User: The target is CBS domain-containing protein, from Planctomycetota, and the binder is a nanobody, with both chains numbered sequentially as shown.
Target sequence: MRKTIAELMSVDFVTVTARMSLEEALILLLESDATELCVVDGQDRFEGIVTDYDLLKSHLNLNGQLASHAVGSIISRAVTVLPANAFIEQAIPLFRDGSCSRAYVCRDGRLLGRISRSNVLSHLSGRDRVVETPPAVRSVRTTLSTGHSATIDTREATPPAPLFMATPTVSVLGSLCVERS
Starting nanobody, the first parent sequence: DVQLVESGGGLVQPGGSLRLSCAASGRLFSLTSFGWFRQAPGKAREFVVAINRDGSIYDAVSLEGRFTISRDNAKNTVYLQINSLRPEDTAVYYCASGYTVGSSNLRRPSAYKYWGQGTLVTVSS

Structure prediction before any mutation:
Amino acid sequence: MRKTIAELMSVDFVTVTARMSLEEALILLLESDATELCVVDGQDRFEGIVTDYDLLKSHLNLNGQLASHAVGSIISRAVTVLPANAFIEQAIPLFRDGSCSRAYVCRDGRLLGRISRSNVLSHLSGRDRVVETPPAVRSVRTTLSTGHSATIDTREATPPAPLFMATPTVSVLGSLCVERS
Amino acid sequence: DVQLVESGGGLVQPGGSLRLSCAASGRLFSLTSFGWFRQAPGKAREFVVAINRDGSIYDAVSLEGRFTISRDNAKNTVYLQINSLRPEDTAVYYCASGYTVGSSNLRRPSAYKYWGQGTLVTVSS
Repeated sequence: MRKTIAELMSVDFVTVTARMSLEEALILLLESDATELCVVDGQDRFEGIVTDYDLLKSHLNLNGQLASHAVGSIISRAVTVLPANAFIEQAIPLFRDGSCSRAYVCRDGRLLGRISRSNVLSHLSGRDRVVETPPAVRSVRTTLSTGHSATIDTREATPPAPLFMATPTVSVLGSLCVERS
Repeated sequence: DVQLVESGGGLVQPGGSLRLSCAASGRLFSLTSFGWFRQAPGKAREFVVAINRDGSIYDAVSLEGRFTISRDNAKNTVYLQINSLRPEDTAVYYCASGYTVGSSNLRRPSAYKYWGQGTLVTVSS
């Protein structure tokens, strides 16, 4: 049976916002051992990435004066985005020719995960992991305050991600790529 | 690099309450999302509750709101308040931290990079 991109993607990506300083972003990248940061807004909408290369370049150009500059000033927006309900077979050509090492999985513009050649290889070799459907969760009220814990009373049962009846085509996906490996 | 140390576990009576603590090391506590998971003997690890770095909280519906997470940025500590304890709540409770966001991701163990060693909660029956 055909599997979707959402069933194969990795979810351990590291996020920042455009308003965060480059200093905070660098500390986060180093502490997390990431090679890239995913930039999202307050509604988890995907805005692009900042790589370790981008941060290195900024550090050198700014003589280490990163605290007064924001992530938003260096976002790379030339990224490949895949809809979560696309089938894995639709994504394979993207990785085959070596023009793209990673794509970002979104639903309604919200970042859900990342997919790479290794995710595809794990699937093709029969080594993909069985992913249990996580339990339903609800949002609890969050009250914005002076940095103390907050609770917002929003209630949402989160079923498995819905699939659109109209599956996006691969042609929507192939115009941008983050980097060549 | 980041270390998480849980404490506060122990033996409690059914219907009782317990508060677990998770002390987090590292410089980025305010930029971090935290989750509590539990694992009963012979069972898979189960999501309990998570707090996003922006303060949004997501709890497992099956646990009926009996589990409340909070964080204290001044003490770099995350708490789990467990109320109305039942024998089926007996498990090792784990604190986890990471940098991803969103309710669908925060309920997944794979979204968390750092894990504590766990603290045992036993509810006598």
Whether each change helps, hurts or does nothing to binding is a computed judgement, as are the structures; none of it is measured. What does threonine 32 to arginine, in the first binding loop (CDR1), do to the strength of the complex?

Model: Strengthens it, by prediction, so this mutation joins the parent sequence. Thr32 makes no lasting contact with the target, whereas Arg32 forms a salt bridge with the target's Glu31. Nearby, the binder's Arg27 gains a backbone hydrogen bond to Glu31. The likely reason is charge: a positive side chain now faces a negative one.

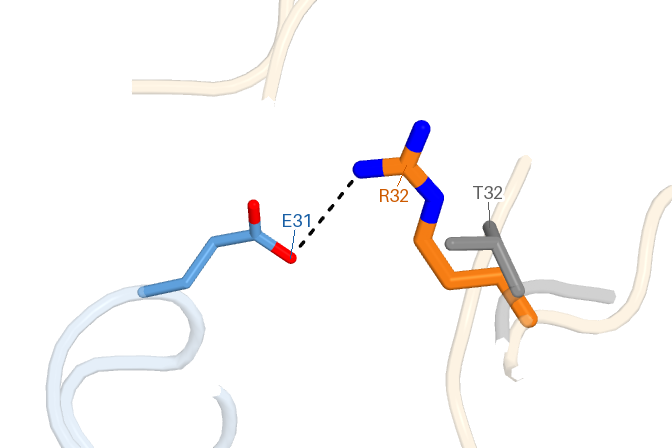
Threonine 32 to arginine beside the target's Glu31, with the old side chain in gray, the new one in orange and the target in blue. These views use one predicted model apiece and draw its polar contacts as dashes; some don't hold up in repeat predictions, and the text doesn't count them.

User: Evaluate serine 104 to glutamate, in the third loop (CDR3): better binder, worse binder, or equivalent?

Model: Equivalent, as modelled, so the parent sequence stays as it is. Ser104 only grazes the target's Leu112. Glu104 reaches the target's Arg107 and forms a salt bridge, but the binder's Tyr58 loses its packing against Val137 and its Val101 loses Thr15. Perhaps the gain and the losses cancel.

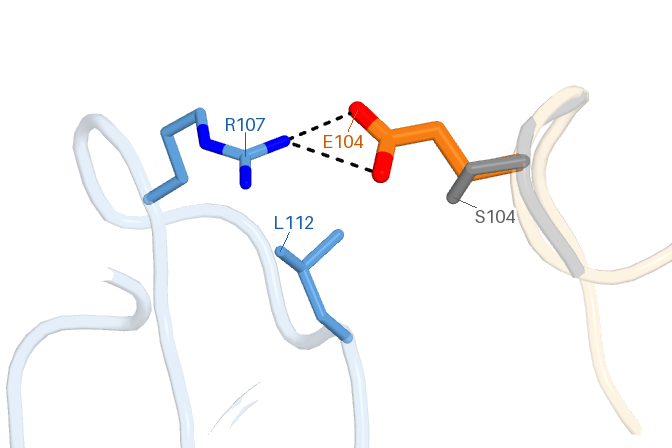
Serine 104 to glutamate, with the target's Arg107 and Leu112.

User: Categorise a double mutant, leucine 28 to alanine in CDR1 with lysine 113 to arginine in CDR3: affinity-enhancing, affinity-reducing, or affinity-neutral.

Model: Affinity-enhancing, according to the predictions, and both mutations enter the parent sequence. Leu28 packs against the target's Glu24, Ile27 and Leu28. Ala28 keeps only Leu28 but adds a backbone hydrogen bond to Glu31. Lys113 hydrogen-bonds through its side chain to the backbone of Ser32; Arg113 does so to the backbones of both Asp12 and Ser32, despite sitting near the like-charged Arg114 of the target. Arginine's extra hydrogen-bonding capacity may help, but the two mutations come together, so neither can claim the gain.

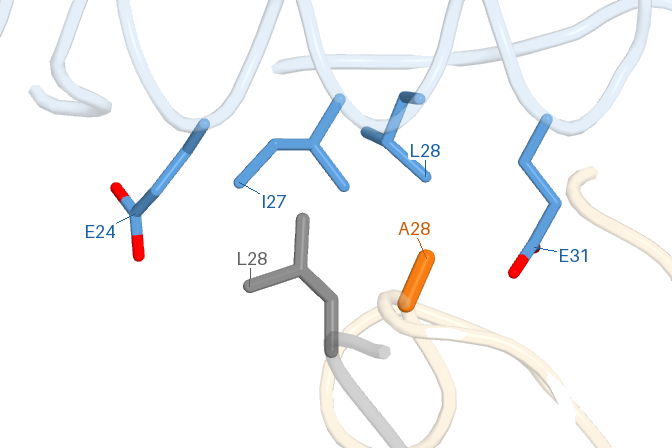
Leucine 28 to alanine, with the target's Glu24, Ile27, Leu28 and Glu31.

User: Is arginine 32 to lysine, combined with tyrosine 99 to glutamine in CDR3, something I'd regret ordering, binding-wise?

Model: Probably; predicted binding gets much worse, and the parent sequence is kept. Lys32 preserves the salt bridge with Glu31. Tyr99 packs on the target's Val14, Leu28 and Ser32, hydrogen-bonds to Glu31, and pairs with Thr15 through its backbone. Gln99 keeps the Thr15 pairing and Val14, gains a hydrogen bond to Ser32, and loses the rest. Losing the aromatic ring is a plausible cause, though the pairing of mutations leaves that unproven.

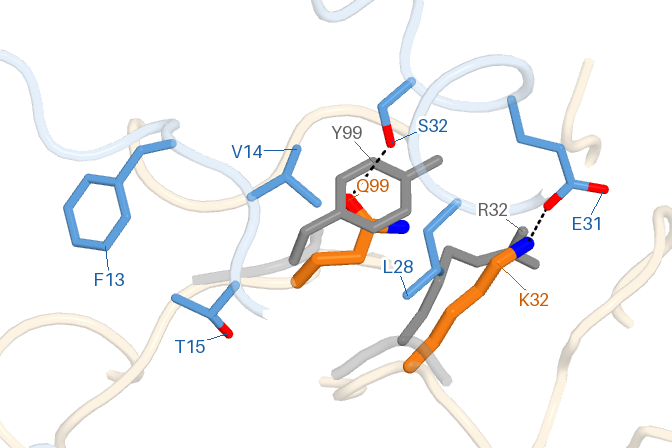
Tyrosine 99 to glutamine and arginine 32 to lysine, with the target's Phe13, Val14, Thr15, Leu28, Glu31 and Ser32.

User: Should I expect isoleucine 57 to threonine, in the second loop (CDR2), to boost binding?

Model: No, the prediction is no real change, and the parent sequence stands. Ile57 packs on the target's Val140 and Thr142 and pairs backbone to backbone with Val140. Thr57 gives up that packing and pairs with the backbone of Thr143 instead. The greasy side chain seems to contribute little here.

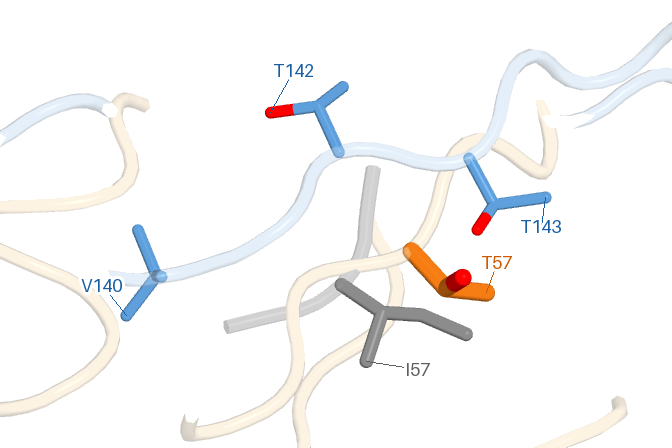
Isoleucine 57 to threonine, with the target's Val140, Thr142 and Thr143.

User: What does glycine 55 to phenylalanine in CDR2, together with tyrosine 99 to leucine, do to the strength of the complex?

Model: Weakens it, and by a large predicted margin, so neither mutation is kept. Phe55 merely brushes Thr142, much as Gly55 brushes Thr143. Leu99 still packs on Val14 and Leu28 and keeps one backbone hydrogen bond to Thr15, but loses Ser32 and the hydrogen bond to Glu31. Ala28 also loses its backbone bond to Glu31. Leucine is greasy but neither aromatic nor polar, which may be the problem, although the mutant doesn't separate the two changes.

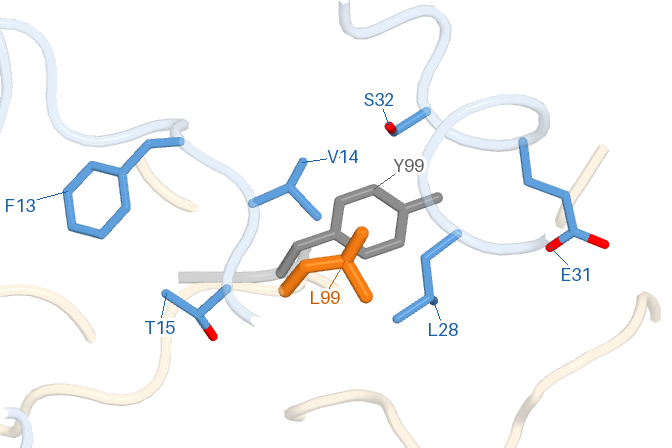
Tyrosine 99 to leucine, with the target's Phe13, Val14, Thr15, Leu28, Glu31 and Ser32.

User: Evaluate tyrosine 99 to valine with asparagine 105 to tyrosine, both in CDR3: better binder, worse binder, or equivalent?

Model: Worse binder, far worse by prediction; the parent sequence remains. Val99 retains only Val14 and one backbone hydrogen bond to Thr15. Asn105 packs on the target's Val11 and hydrogen-bonds to the backbone of Leu112; Tyr105 keeps both and packs on Leu112 too. The whole nanobody shifts, however, and Ile57 loses its backbone pairing with Val140. Valine may be too small to fill tyrosine's place, but again two mutations share the result.

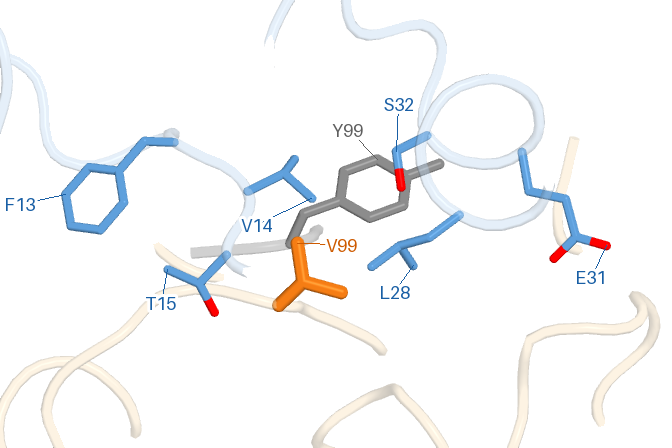
Tyrosine 99 to valine, with the target's Phe13, Val14, Thr15, Leu28, Glu31 and Ser32.

User: Categorise glycine 26 to asparagine in CDR1 plus valine 101 to tyrosine in CDR3: affinity-enhancing, affinity-reducing, or affinity-neutral.

Model: Affinity-reducing, with a large expected drop, so the parent sequence is unchanged. Gly26 only skims Glu31, and Asn26 makes no stable contact. Val101 packs on the target's Phe13, Thr15 and Asp44; Tyr101 leaves all three, packing on Gly42 and holding Thr15 only by a backbone hydrogen bond. In CDR1, Arg27 and Ala28 both lose backbone bonds to Glu31. Tyrosine may be too bulky for position 101, but asparagine 26 could share the blame.

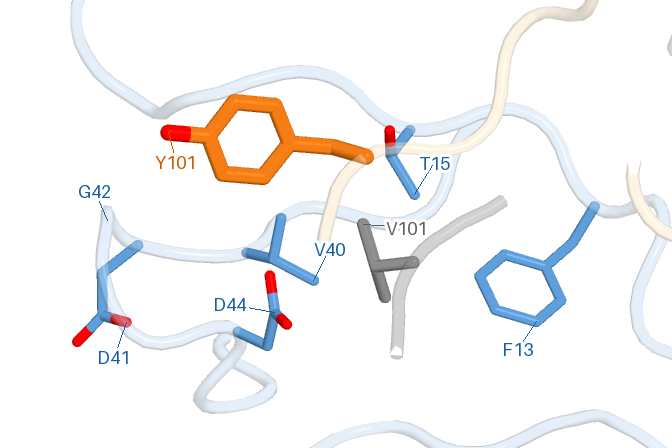
Valine 101 to tyrosine, with the target's Phe13, Thr15, Val40, Asp41, Gly42 and Asp44.

User: Is serine 104 to glutamate with arginine 107 to lysine, both in CDR3, something I'd regret ordering, binding-wise?

Model: Not really; predicted binding is about the same, and the parent sequence carries on. Glu104 again forms a salt bridge with the target's Arg107, and packs on Leu112. The binder's Arg107 packs on Pro134 and Val137 and hydrogen-bonds to the backbone of Pro135; Lys107 does all of that too, probably because it is also long and positively charged. Tyr58 loses Val137, and Thr100 its backbone pairing with Phe13.

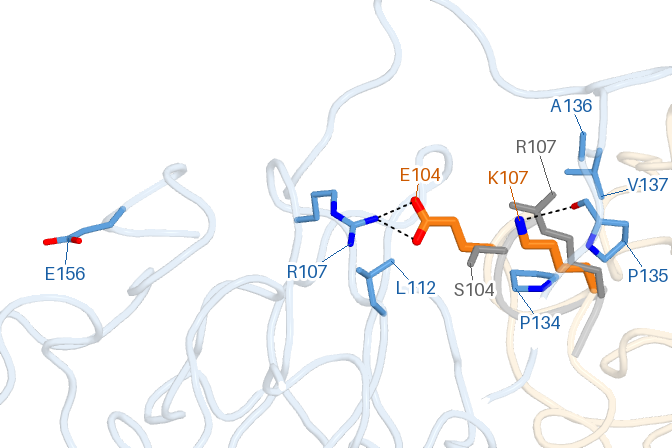
Arginine 107 to lysine and serine 104 to glutamate, with the target's Arg107, Leu112, Pro134, Pro135, Ala136, Val137 and Glu156.

User: Should I expect arginine 27 to serine and arginine 32 to histidine, both in CDR1, to boost binding?

Model: No, expect a decline; the predictions favor the parent sequence. Arg27 packs on the target's Ile27 and makes a backbone hydrogen bond to Glu31, while Ser27 just touches those residues. His32 replaces the salt bridge to Glu31 with a hydrogen bond. Less positive charge facing Glu31 is the likely trouble, with no way to divide it between the two positions.

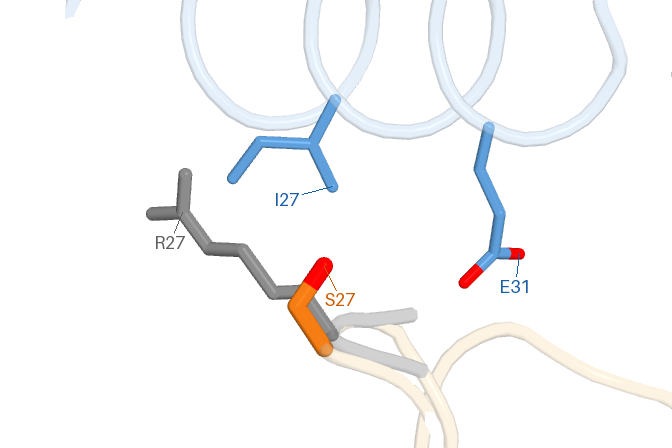
Arginine 27 to serine, with the target's Ile27 and Glu31.

User: What does tyrosine 99 to tryptophan, on its own, do to the strength of the complex?

Model: Weakens it, again by a large predicted margin, and the parent sequence holds. Trp99 packs on Val14, Leu28, Glu31 and Ser32, so the packing survives. What disappears is every hydrogen bond Tyr99 makes: the backbone pairing with Thr15 and the bond to Glu31. With no second mutation to share the blame, the inference is that an aromatic ring alone is not enough here.

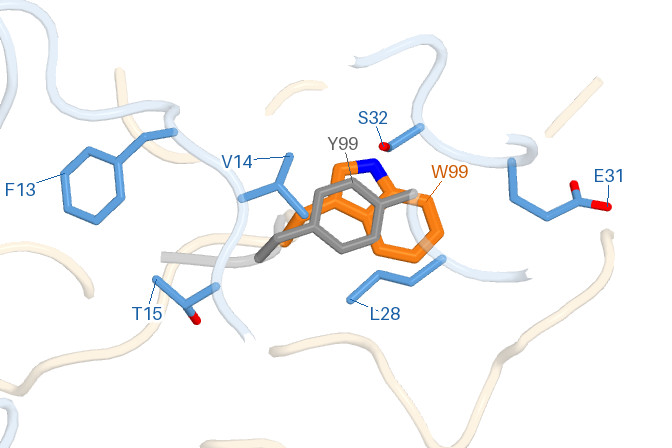
Tyrosine 99 to tryptophan, with the target's Phe13, Val14, Thr15, Leu28, Glu31 and Ser32.

User: Evaluate alanine 28 to arginine, in CDR1: better binder, worse binder, or equivalent?

Model: Worse binder, by a wide computed margin, so alanine 28 stays in the parent sequence. Arg28 packs on the target's Ile27 but loses Leu28 and the backbone bond to Glu31. Its neighbours suffer too: Leu31 lets go of Glu24 and Leu28, and Arg32 loses its salt bridge with Glu31. A long side chain probably crowds this spot, where small alanine fits.

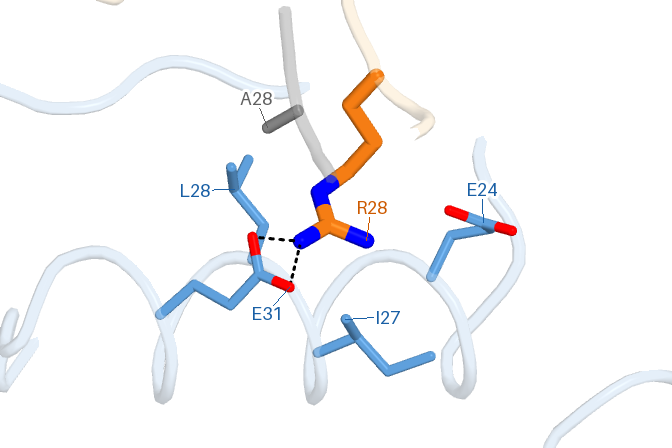
Alanine 28 to arginine, with the target's Glu24, Ile27, Leu28 and Glu31.

User: Categorise serine 103 to tyrosine, in CDR3: affinity-enhancing, affinity-reducing, or affinity-neutral.

Model: Affinity-neutral, as predicted, and the parent sequence is retained. Ser103 hardly meets the target's Val137, while Tyr103 packs on both Val137 and Ile152. The contacts alone don't explain why this extra packing brings no gain.

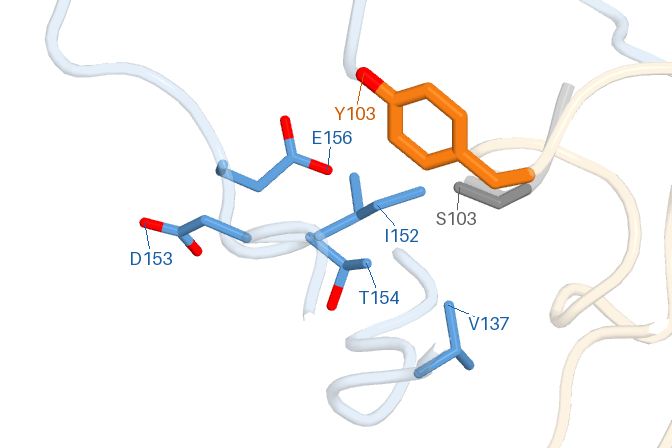
Serine 103 to tyrosine, with the target's Val137, Ile152, Asp153, Thr154 and Glu156.

User: Is arginine 113 to tyrosine, in CDR3, something I'd regret ordering, binding-wise?

Model: Probably; binding is predicted to get worse, so arginine 113 stays. Tyr113 packs on the target's Asp12, Val14 and Ser32 and still hydrogen-bonds to the backbone of Asp12, but not to that of Ser32. It also removes the like charge near the target's Arg114. Meanwhile Thr100 loses hydrogen bonds to Val11 and Phe13. The polar contacts lost seem to matter more than the packing gained.

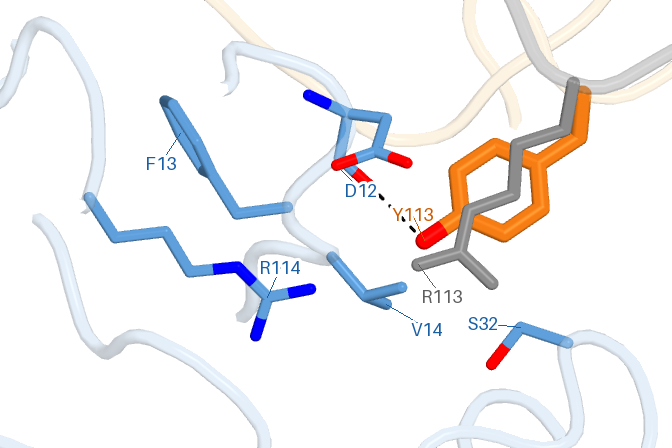
Arginine 113 to tyrosine, with the target's Asp12, Phe13, Val14, Ser32 and Arg114.

User: Should I expect valine 101 to isoleucine with glycine 102 to valine, side by side in CDR3, to boost binding?

Model: Yes, a boost is likely on the predictions, and both mutations enter the parent sequence. Val101 packs on Phe13, Thr15 and Asp44. Ile101 packs on Thr15 and Val40 and adds a backbone hydrogen bond to Thr15. Gly102 scarcely reaches Asp44, whereas Val102 packs on Asp44 and Phe13, covering what residue 101 gives up. More nonpolar surface is the probable benefit, shared between two mutations that aren't tested apart.

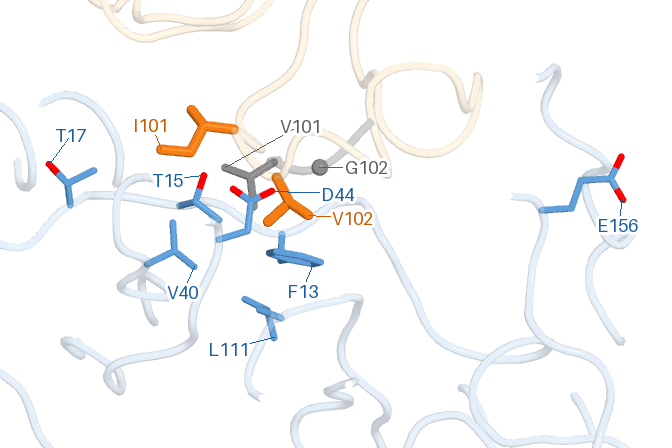
Valine 101 to isoleucine and glycine 102 to valine, with the target's Phe13, Thr15, Thr17, Val40, Asp44, Leu111 and Glu156.

User: What does isoleucine 57 to threonine, now with arginine 108 to leucine in CDR3, do to the strength of the complex?

Model: Nothing notable, by prediction, so the parent sequence is unaltered. Ile57 now only lightly touches Ser139, Val140 and Arg141; Thr57 pairs with the backbone of Val140. Arg108 packs on the target's Val11, Glu132 and Pro134 and forms a salt bridge with Glu132. Leu108 keeps the packing and drops the salt bridge, which suggests that the charge adds little here.

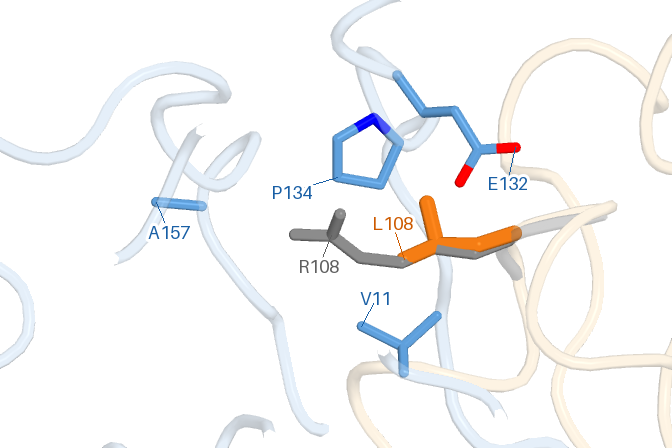
Arginine 108 to leucine, with the target's Val11, Glu132, Pro134 and Ala157.

User: Evaluate valine 102 to histidine, in CDR3: better binder, worse binder, or equivalent?

Model: Worse binder, far worse as modelled, and valine 102 is kept. His102 actually gains contacts: it still packs on Phe13 and Asp44, and adds packing and a hydrogen bond to Leu111. But Ile101 loses its packing on Thr15, and Arg108 its salt bridge with Glu132. Since leucine 108 also lacks that salt bridge without a predicted penalty, its loss is unlikely to be the whole story. A polar ring may simply suit this spot less than a compact nonpolar side chain.

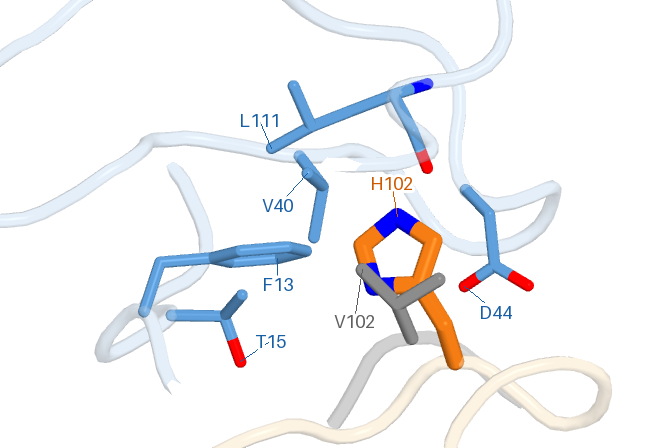
Valine 102 to histidine, with the target's Phe13, Thr15, Val40, Asp44 and Leu111.

User: Which design comes out best overall, and what does it carry?

Model: The current parent sequence, predicted to be a far better binder than the starting nanobody. It carries threonine 32 to arginine, leucine 28 to alanine, lysine 113 to arginine, valine 101 to isoleucine and glycine 102 to valine.
Best design: DVQLVESGGGLVQPGGSLRLSCAASGRAFSLRSFGWFRQAPGKAREFVVAINRDGSIYDAVSLEGRFTISRDNAKNTVYLQINSLRPEDTAVYYCASGYTIVSSNLRRPSAYRYWGQGTLVTVSS

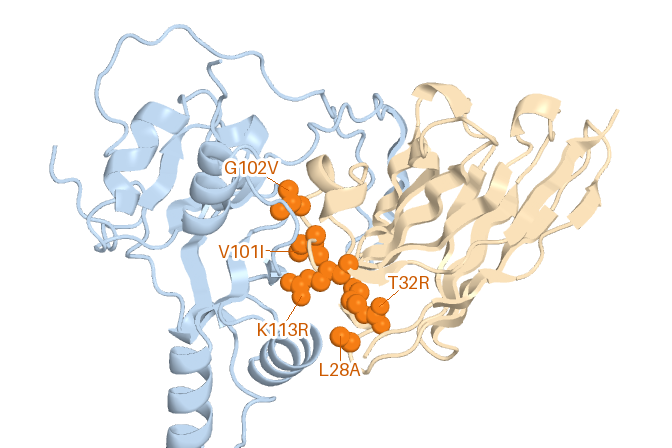
The whole complex of the final design, target in pale blue and nanobody in pale orange, with the side chains that differ from the start as orange spheres.

User: So what does this target want from a binder?

Model: The predictions favor a tyrosine at position 99 above all. It packs among Val14, Leu28 and Ser32 while hydrogen-bonding to Thr15 and Glu31. Glutamine, leucine, valine and tryptophan all come out far worse there, though only tryptophan is tested alone.

Around the target's Glu31, they favor positive charge at position 32, where arginine helps by itself, and a small residue at position 28, where arginine is badly tolerated. Keeping arginine 27 looks prudent, though its replacement is tested only alongside a change at 32.

At position 113, arginine is preferred to tyrosine, with hydrogen bonds to the backbone near Asp12 and Ser32; its edge over lysine is untested on its own. At 101 and 102, compact nonpolar side chains suit the surface formed by Phe13, Thr15, Val40 and Asp44. Histidine at 102 is best avoided, and tyrosine at 101 probably is too.

Positions 57, 103 and 104 look tolerant of the changes tried, and so, in paired mutants, do lysine at 107 and leucine at 108. The broader lesson is that a new contact is no guarantee of stronger predicted binding: check what the neighbouring residues lose in exchange.